# Shaping a minibinder against a head-tail adaptor protein

The target is a head-tail adaptor protein, or possibly one domain of it. Its binding site combines strands and loops, with aromatic, polar and positively charged side chains.

Target sequence: MNLKPGDMNCRIAISYVQSGRGPLGEPLPEKQVESGKAWAKRELVSGRKVRTLDQQQVVETCLFTVYPGVLVDIDWKITTKNLVYTVRNIDRKTDRIIITGEADGRHDRAGD

The binder is a helical miniprotein of 77 residues.

Starting sequence: SGEVEALTRAVREFVRTKLGGAEILARVERLSDEELEALYEHIADMAPDDDEPMDEEEAAFYDAFERIVAARRVARQ

Computed backbone of the complex, before any changes:
């Protein structure tokens, strides 16, 4: 599939969780580290509702296509203006990277 | 930096007039990596919503700019 000028219109931030230990070996609070930003082509693959503990969440799977040079790995996070996605798959081609993201269904990020 | 701010203004003027894109891209290629990433963030903030149509000259400019960013990111890995 050829990329056209203007297809990369979804602004994303890519991040990972960093954990560490203090001087006594104790686990420190996890922190989110932004690895970079990119414009991506976002394509919805599927969306479904999931009920957990009397709450209803929307779980959606999207493809994010970005130009090469973007740092990304499995289980990292992609933040858009609407949702946070967890990276589930990465297909690295010569001229693009196709990232499969699944929506993070955390209740603290759901709208009212 | 002052060049990032000047280029941000130049891109805004390019979006209005559709003129001078090549000159802007030449200046972009001379930026440091830090300046380039800062400019990239500023341009993203001014870009149209992703459901809005984009003029052909604008789309070509953003594509060329994205390719410069991509090449620099690849080079520094």
């Amino acid at each position: 599939m050829n990329l056209k000028p203007g297809d990369m219109n979804c602004r994303i931030a890519i991040s990972y969780v960093q954990s560490g230990r203090g001087p006594l070996g104790e686990p420190l609070p996890e922190k989110q580290v932004e690895s970079g930003k990119a414009w991506a082509k976002r394509e919805l693959v599927s969306g479904r509702k999931v009920r957990t503990l009397d709450q209803q969440q929307v779980v959606e799977t999207c493809l994010f296509t970005v130009y090469p040079g973007v740092l990304v790995d499995i289980d990292w996070k992609i933040t858009t203006k609407n949702l946070v996605y967890t990276v589930r798959n990465i297909d690295r081609k010569t001229d693009r990277i196709i990232i499969t993201g699944e929506a993070d269904g955390r209740h603290d990020r759901a709208g009212d | 930096s002052g060049e990032v701010e000047a280029l941000t203004r130049a891109v805004r003027e390019f979006v209005r007039t559709k003129l001078g894109g090549a000159e802007i891209l030449a200046r972009v290629e001379r930026l440091s990596d830090e300046e380039l990433e800062a400019l990239y963030e500023h341009i993203a903030d001014m870009a149209p919503d992703d459901d809005e149509p984009m003029d052909e000259e604008e789309a070509a400019f953003y594509d060329a700019f994205e390719r410069i960013v991509a090449a620099r990111r690849v080079a520094r890995q």

All structures and binding effects described here are predicted by computation, and none is measured in a laboratory. Each candidate makes one change to the binder and is compared with the running best, which at first is the starting design.

## Helix 3 and the target's strands

How does A44F, in helix 3, change affinity for the target?

Prediction: It probably raises it greatly. Alanine touches target R11 and W39. Phenylalanine keeps both, reaches target K37 and A38, and hydrogen bonds to R11 through its backbone. Binder Y40 and E41 lose some packing, while binder D50 gains a backbone-to-backbone hydrogen bond with target N9. The ring seems to fill space that a methyl group leaves empty, and A44F joins the running best.

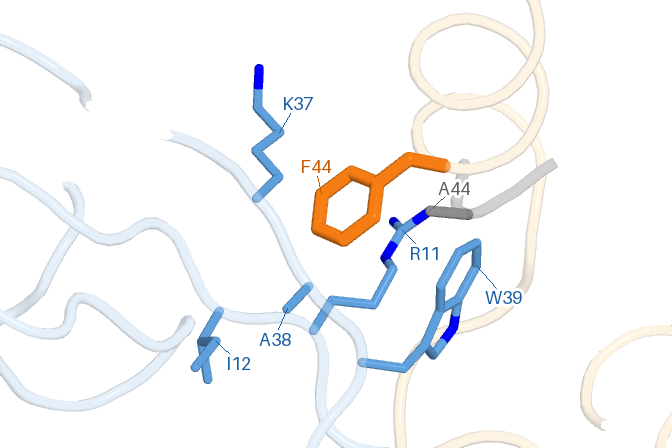
A44F beside target R11, K37, A38 and W39, with the old side chain gray, the new one orange and target residues blue. The close-ups each come from a single predicted structure, whose polar contacts are dashed; the discussion ignores those that don't recur across predictions.

Would Y40E, a turn earlier in helix 3, make the design bind any differently from the running best?

Prediction: Yes, far more weakly. Tyrosine lies against target W39 and hydrogen bonds to the backbone of target K37. With glutamate, the binder cannot be placed reliably on the target. A carboxylate is presumably a poor substitute for a ring that offers both a packing surface and a hydrogen bond donor.

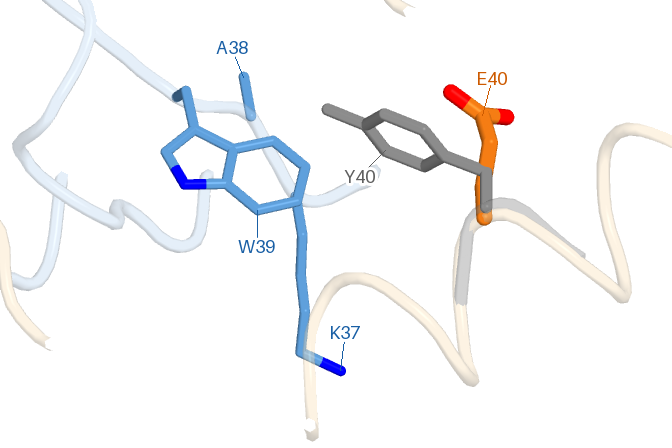
Y40E laid onto the earlier design's pose, near target K37, A38 and W39.

Is D45H, also in helix 3, affinity-enhancing, affinity-reducing or affinity-neutral?

Prediction: Affinity-reducing. Aspartate only grazes target R11, and histidine makes no lasting contact, so direct contacts explain little. The cost may come from removing a negative charge near the target's positive R11 and K37.

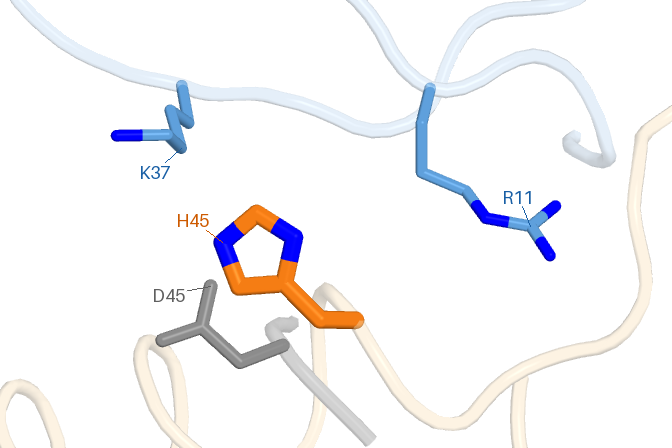
D45H with target R11 and K37.

Might E41D, which shortens an acidic side chain in helix 3, be expected to make binding poorer?

Prediction: No; binding should be similar. Glutamate forms a salt bridge with target K37, whereas aspartate has no consistent partner. That particular bridge apparently adds little, as is common when water competes for the charges. The running best keeps E41.

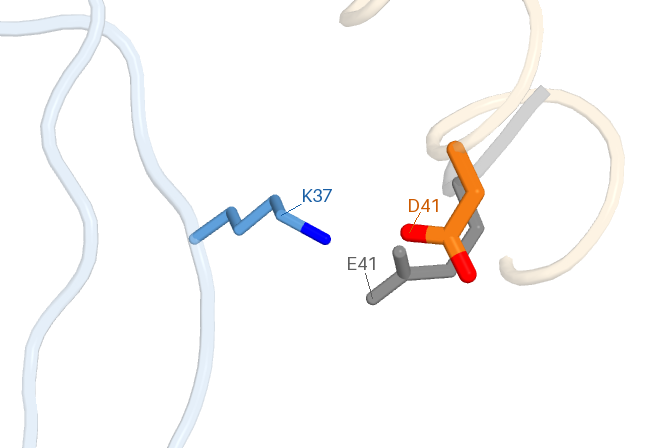
E41D with target K37.

## The loop between helices 3 and 4

What does the loop change M54Q do to affinity?

Prediction: It probably raises it. Methionine has no settled contact with the target, but glutamine rests against target G6 and hydrogen bonds to its backbone. Glycine leaves its backbone accessible, which may suit an amide partner. Although binder A59 loses touch with target P5, M54Q is carried forward alongside A44F.

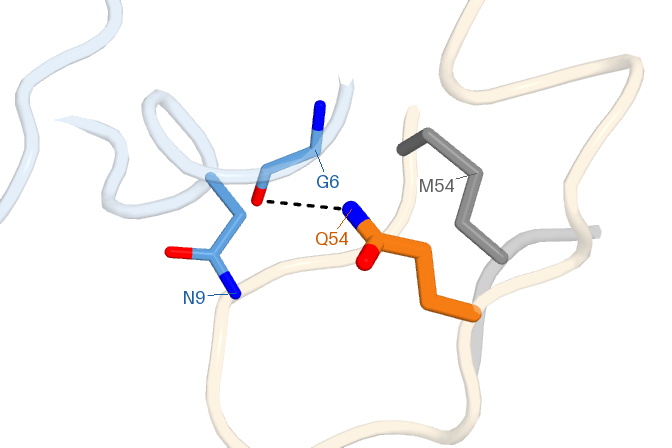
M54Q with target G6 and N9.

Would D50E, in the same loop, leave binding any different?

Prediction: No, essentially no different. Both acids pack against target N9 and C10 and keep the backbone-to-backbone bond with N9. Glutamate adds a salt bridge to target R42, and elsewhere binder A59 regains target P5 while binder Y62 leaves target W39. The extra bridge brings no clear net benefit, so D50 stays.

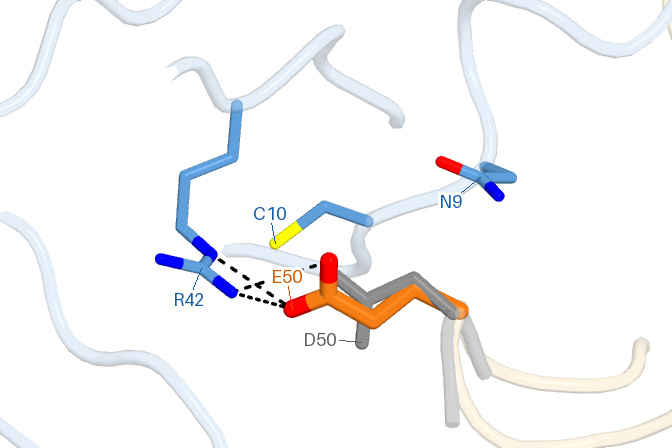
D50E with target N9, C10 and R42.

Which category fits the loop change P48S: affinity-enhancing, affinity-reducing or affinity-neutral?

Prediction: Strongly affinity-reducing. Proline only brushes target N9 and R11, and serine still brushes R11. The larger losses are nearby: binder D45 and D49 give up hydrogen bonds to target R11, and binder I43 comes off target W39. Proline restricts backbone rotation, so it may hold the loop in a shape that positions its neighbours.

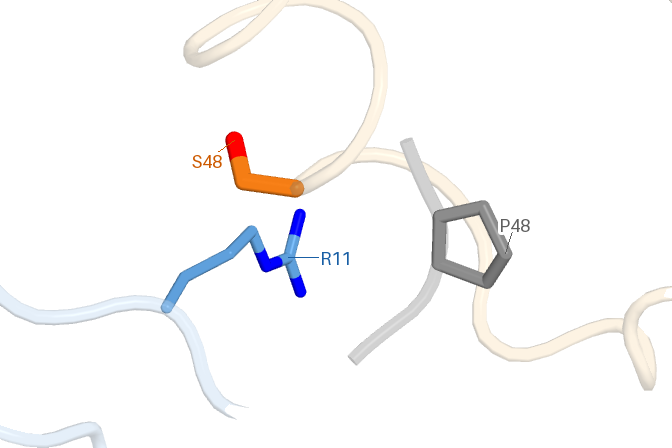
P48S near target R11, with the old binder laid onto the new pose.

Might the D49E candidate, altered at the next loop position, bind more poorly?

Prediction: Yes, much poorer binding is expected. Aspartate packs against target R11, pairs with its charge and hydrogen bonds to its backbone. Glutamate merely skims target R11 and K81, and the backbone bonds from binder D45 to target R11 and binder D50 to target N9 also go. Since the charge is unchanged, the extra methylene probably spoils a close geometric fit.

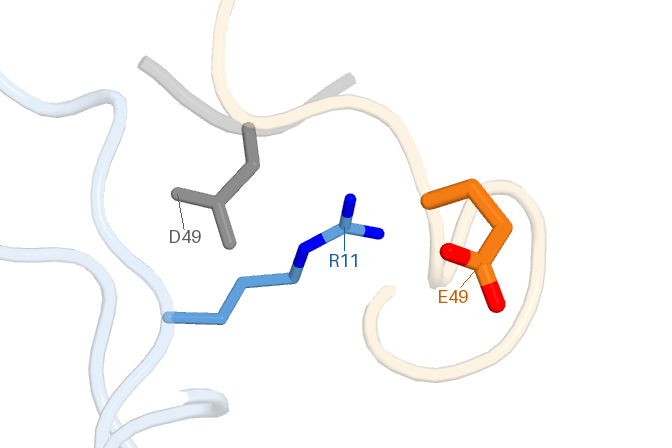
D49E near target R11, with the old binder laid onto the new pose.

## Around target W39 and Y67

How does F65S, in helix 4, affect affinity?

Prediction: It probably lowers it sharply. Phenylalanine leans on target W39, and the serine candidate has no dependable bound arrangement. A small polar side chain cannot supply the same nonpolar surface, and the ring may also help brace the binder's own helices.

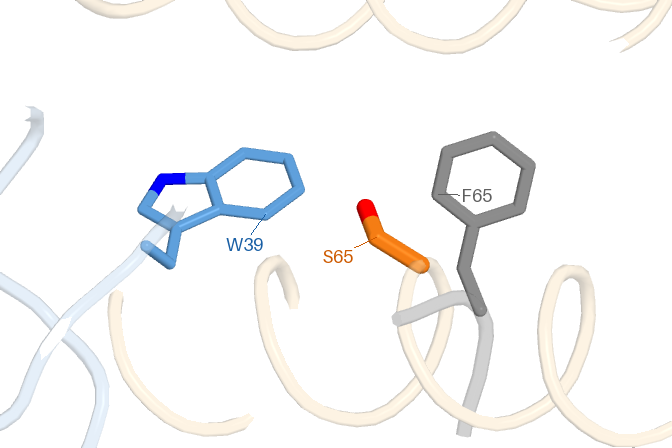
F65S laid onto the earlier design's pose, near target W39.

Would F44E, back in helix 3, bind any differently from the running best?

Prediction: Yes, much more weakly. Phenylalanine spans target R11, K37, A38 and W39, but glutamate yields no trustworthy model of the complex. Despite the positive residues nearby, this spot seems to call for nonpolar bulk, which can pack against tryptophan and the hydrocarbon stems of arginine and lysine.

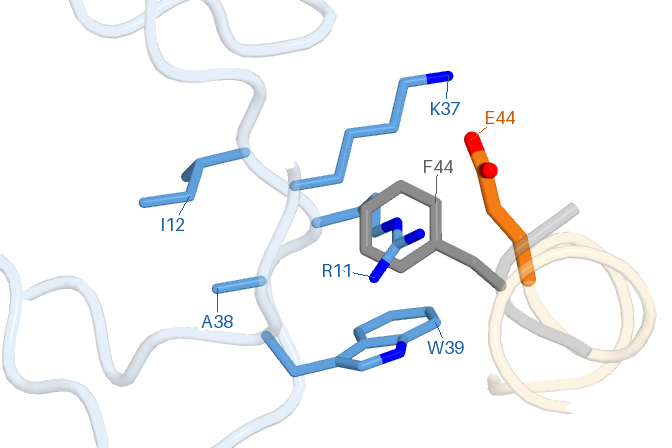
F44E with target R11, K37, A38 and W39.

Does R67Y, in helix 4, count as affinity-enhancing, affinity-reducing or affinity-neutral?

Prediction: Affinity-reducing, by a wide margin. The binder's arginine both packs against and hydrogen bonds to target Y67, while tyrosine keeps only the packing. Binder I43 also leaves target W39, and binder F44 loses its backbone bond to target R11. A new salt bridge from binder D45 to R11 evidently does not compensate.

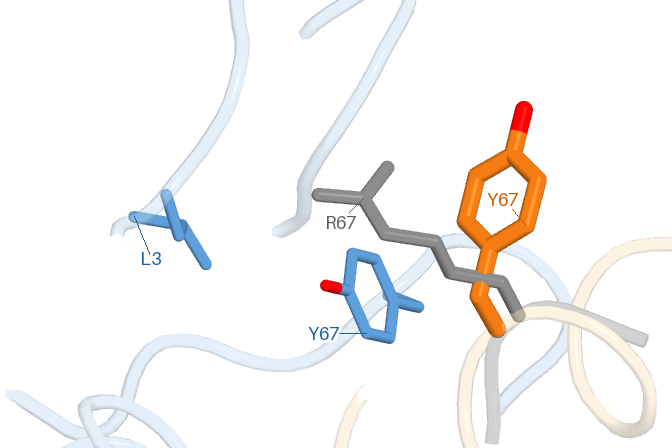
Binder change R67Y with target L3 and Y67.

## The loop beside target N9 and R11

Should the loop change P48E be expected to weaken binding?

Prediction: Yes, far poorer binding is expected. Proline's light touch on target N9 and R11 disappears. Binder D45 and D50 lose backbone bonds to target R11 and N9 respectively, and binder D51 loses its salt bridge to target K81, although binder Y40 gains contacts with target A38 and W39. Serine and glutamate both disturb their neighbours, which supports a shaping role for proline.

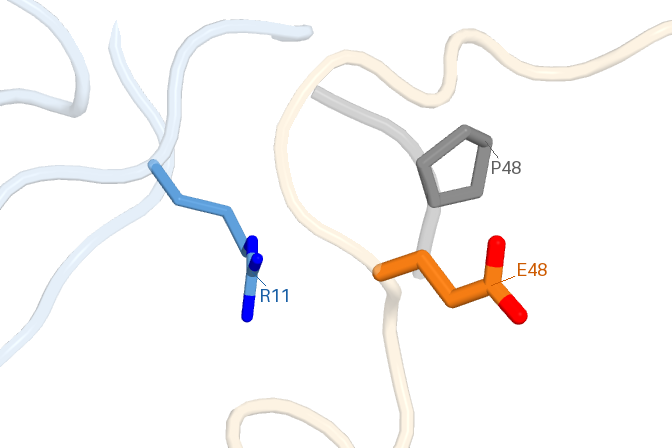
P48E near target R11, with the old binder laid onto the new pose.

How does D50R, a charge reversal in the loop, change affinity?

Prediction: It probably lowers it. Arginine still touches target N9 and hydrogen bonds to it, but the backbone-to-backbone pairing and the packing against target C10 are gone. Binder D45 and D49 also lose contacts with target R11. Because either acid serves here, a positive charge may be unwelcome near target R42.

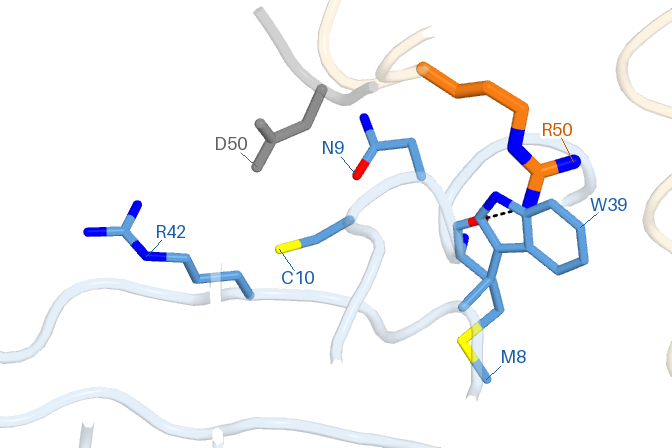
D50R with target N9, C10 and R42.

## The helical face over target P5, W39 and Y67

Would E66I, in helix 4, make the binder hold the target any differently?

Prediction: Yes, more strongly. Glutamate and isoleucine both sit against target W39 and Y67, so the gain may come from taking a charge away from these aromatic rings. Binder Y62 loses its contact with target W39, and binder Q77 its hydrogen bond to target G69. E66I nevertheless joins A44F and M54Q in the running best.

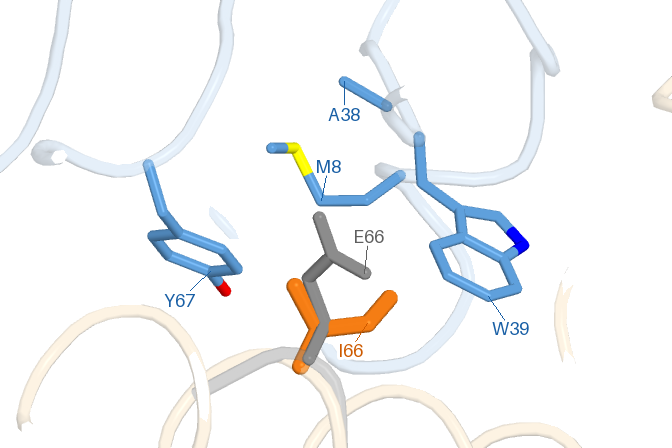
E66I with target M8, A38, W39 and Y67.

How should D63K, a turn earlier in helix 4, be classed: affinity-enhancing, affinity-reducing or affinity-neutral?

Prediction: Severely affinity-reducing. Aspartate touches target P5 and hydrogen bonds to target Y67. Lysine retains only the P5 contact, and binder R73 slips off target G69. Lysine's side chain cannot accept a hydrogen bond from the tyrosine hydroxyl, a plausible cause, though its length and charge may also matter.

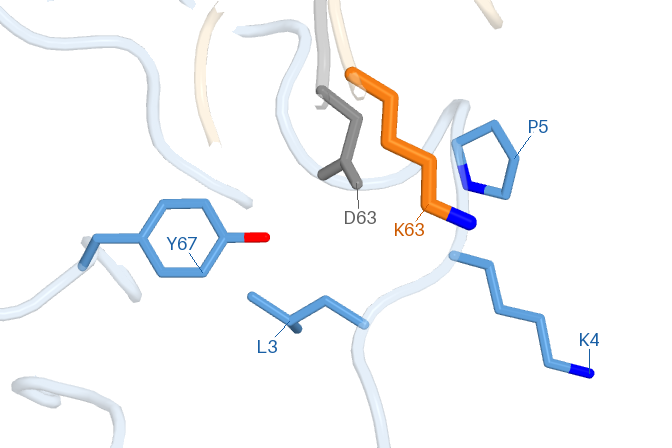
D63K with target L3, K4, P5 and Y67.

Might A60V, also in helix 4, be expected to bind more poorly?

Prediction: No; binding should be about the same. Valine turns alanine's glancing contact with target P5 into fuller packing, and binder F65 gains contact with target W39. More surface against P5 seems to be worth little, and the change is not kept.

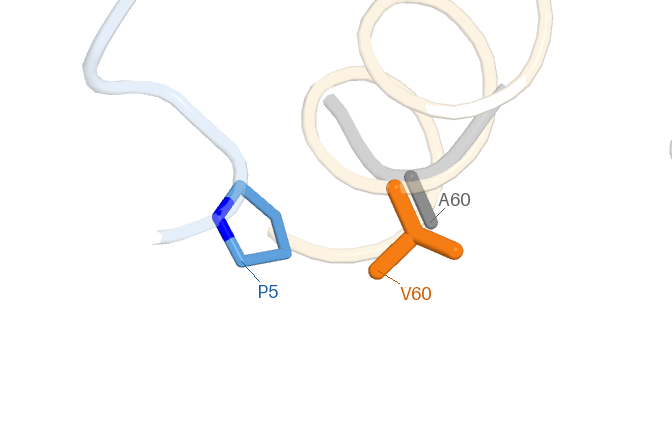
A60V with target P5.

What happens to affinity with I43V, in helix 3?

Prediction: It is probably unchanged. Both branched, nonpolar side chains rest against target W39, suggesting that isoleucine's extra carbon is dispensable. The running best retains I43.

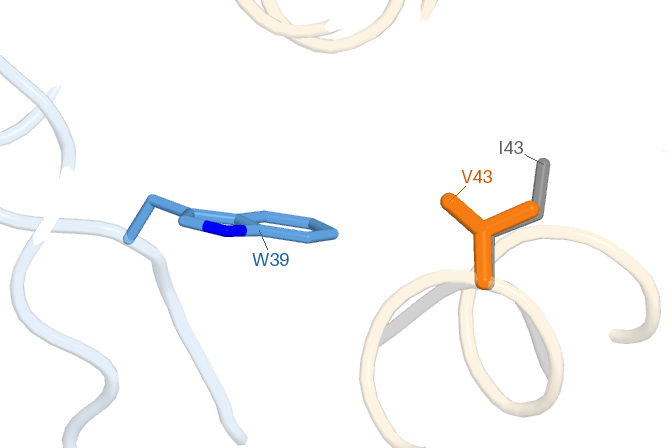
I43V with target W39.

Would I66A, in helix 4, bind any differently from the running best?

Prediction: No, essentially no differently. Alanine still meets target W39 and Y67. Binder D51 gains contact with target K81 and binder Q54 with target G6, while binder I43 leaves W39. As alanine does about as well as isoleucine, the earlier gain here probably owes more to removing glutamate than to adding nonpolar bulk. I66 stays.

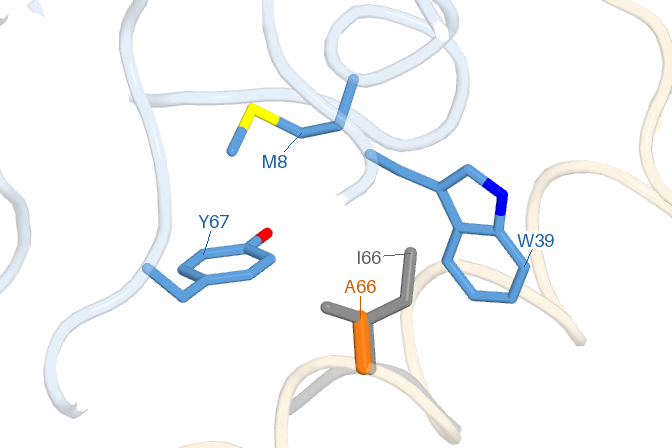
I66A with target M8, W39 and Y67.

## The whole interface

The best design overall is A44F/M54Q/E66I, which is predicted to bind far better than the start and has a confidently modelled interface.

Final sequence: SGEVEALTRAVREFVRTKLGGAEILARVERLSDEELEALYEHIFDMAPDDDEPQDEEEAAFYDAFIRIVAARRVARQ

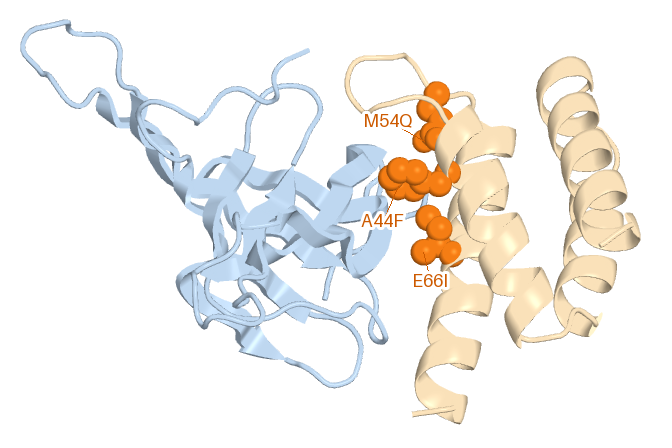
The final complex, with the target pale blue, the binder pale orange and the side chains of A44F/M54Q/E66I as orange spheres.

The predictions favor a nonpolar cluster around target W39. Binder positions 40, 44 and 65 do best with aromatic rings among the residues tried, and phenylalanine at 44 gives the largest gain. Size is less critical at binder position 43, which takes isoleucine or valine, and at 66, which takes isoleucine or alanine. Beside target Y67, the favored binder residues are the hydrogen bond partners D63 and R67.

Along target N9 and R11, the predictions favor an acidic stretch of binder with a well-defined shape: aspartate at 45, proline at 48, the short aspartate at 49 and either acid at 50. Glutamine is preferred to methionine at 54, although its contact with target G6 comes and goes and is not a steady feature of the final model.

The changes to avoid are those that put glutamate against target W39, strip away the binder's rings there, replace the loop proline, lengthen binder D49, reverse the charge at binder 50 or 63, or give up a hydrogen bond to target Y67. An added salt bridge or a little more packing does not by itself promise better predicted binding.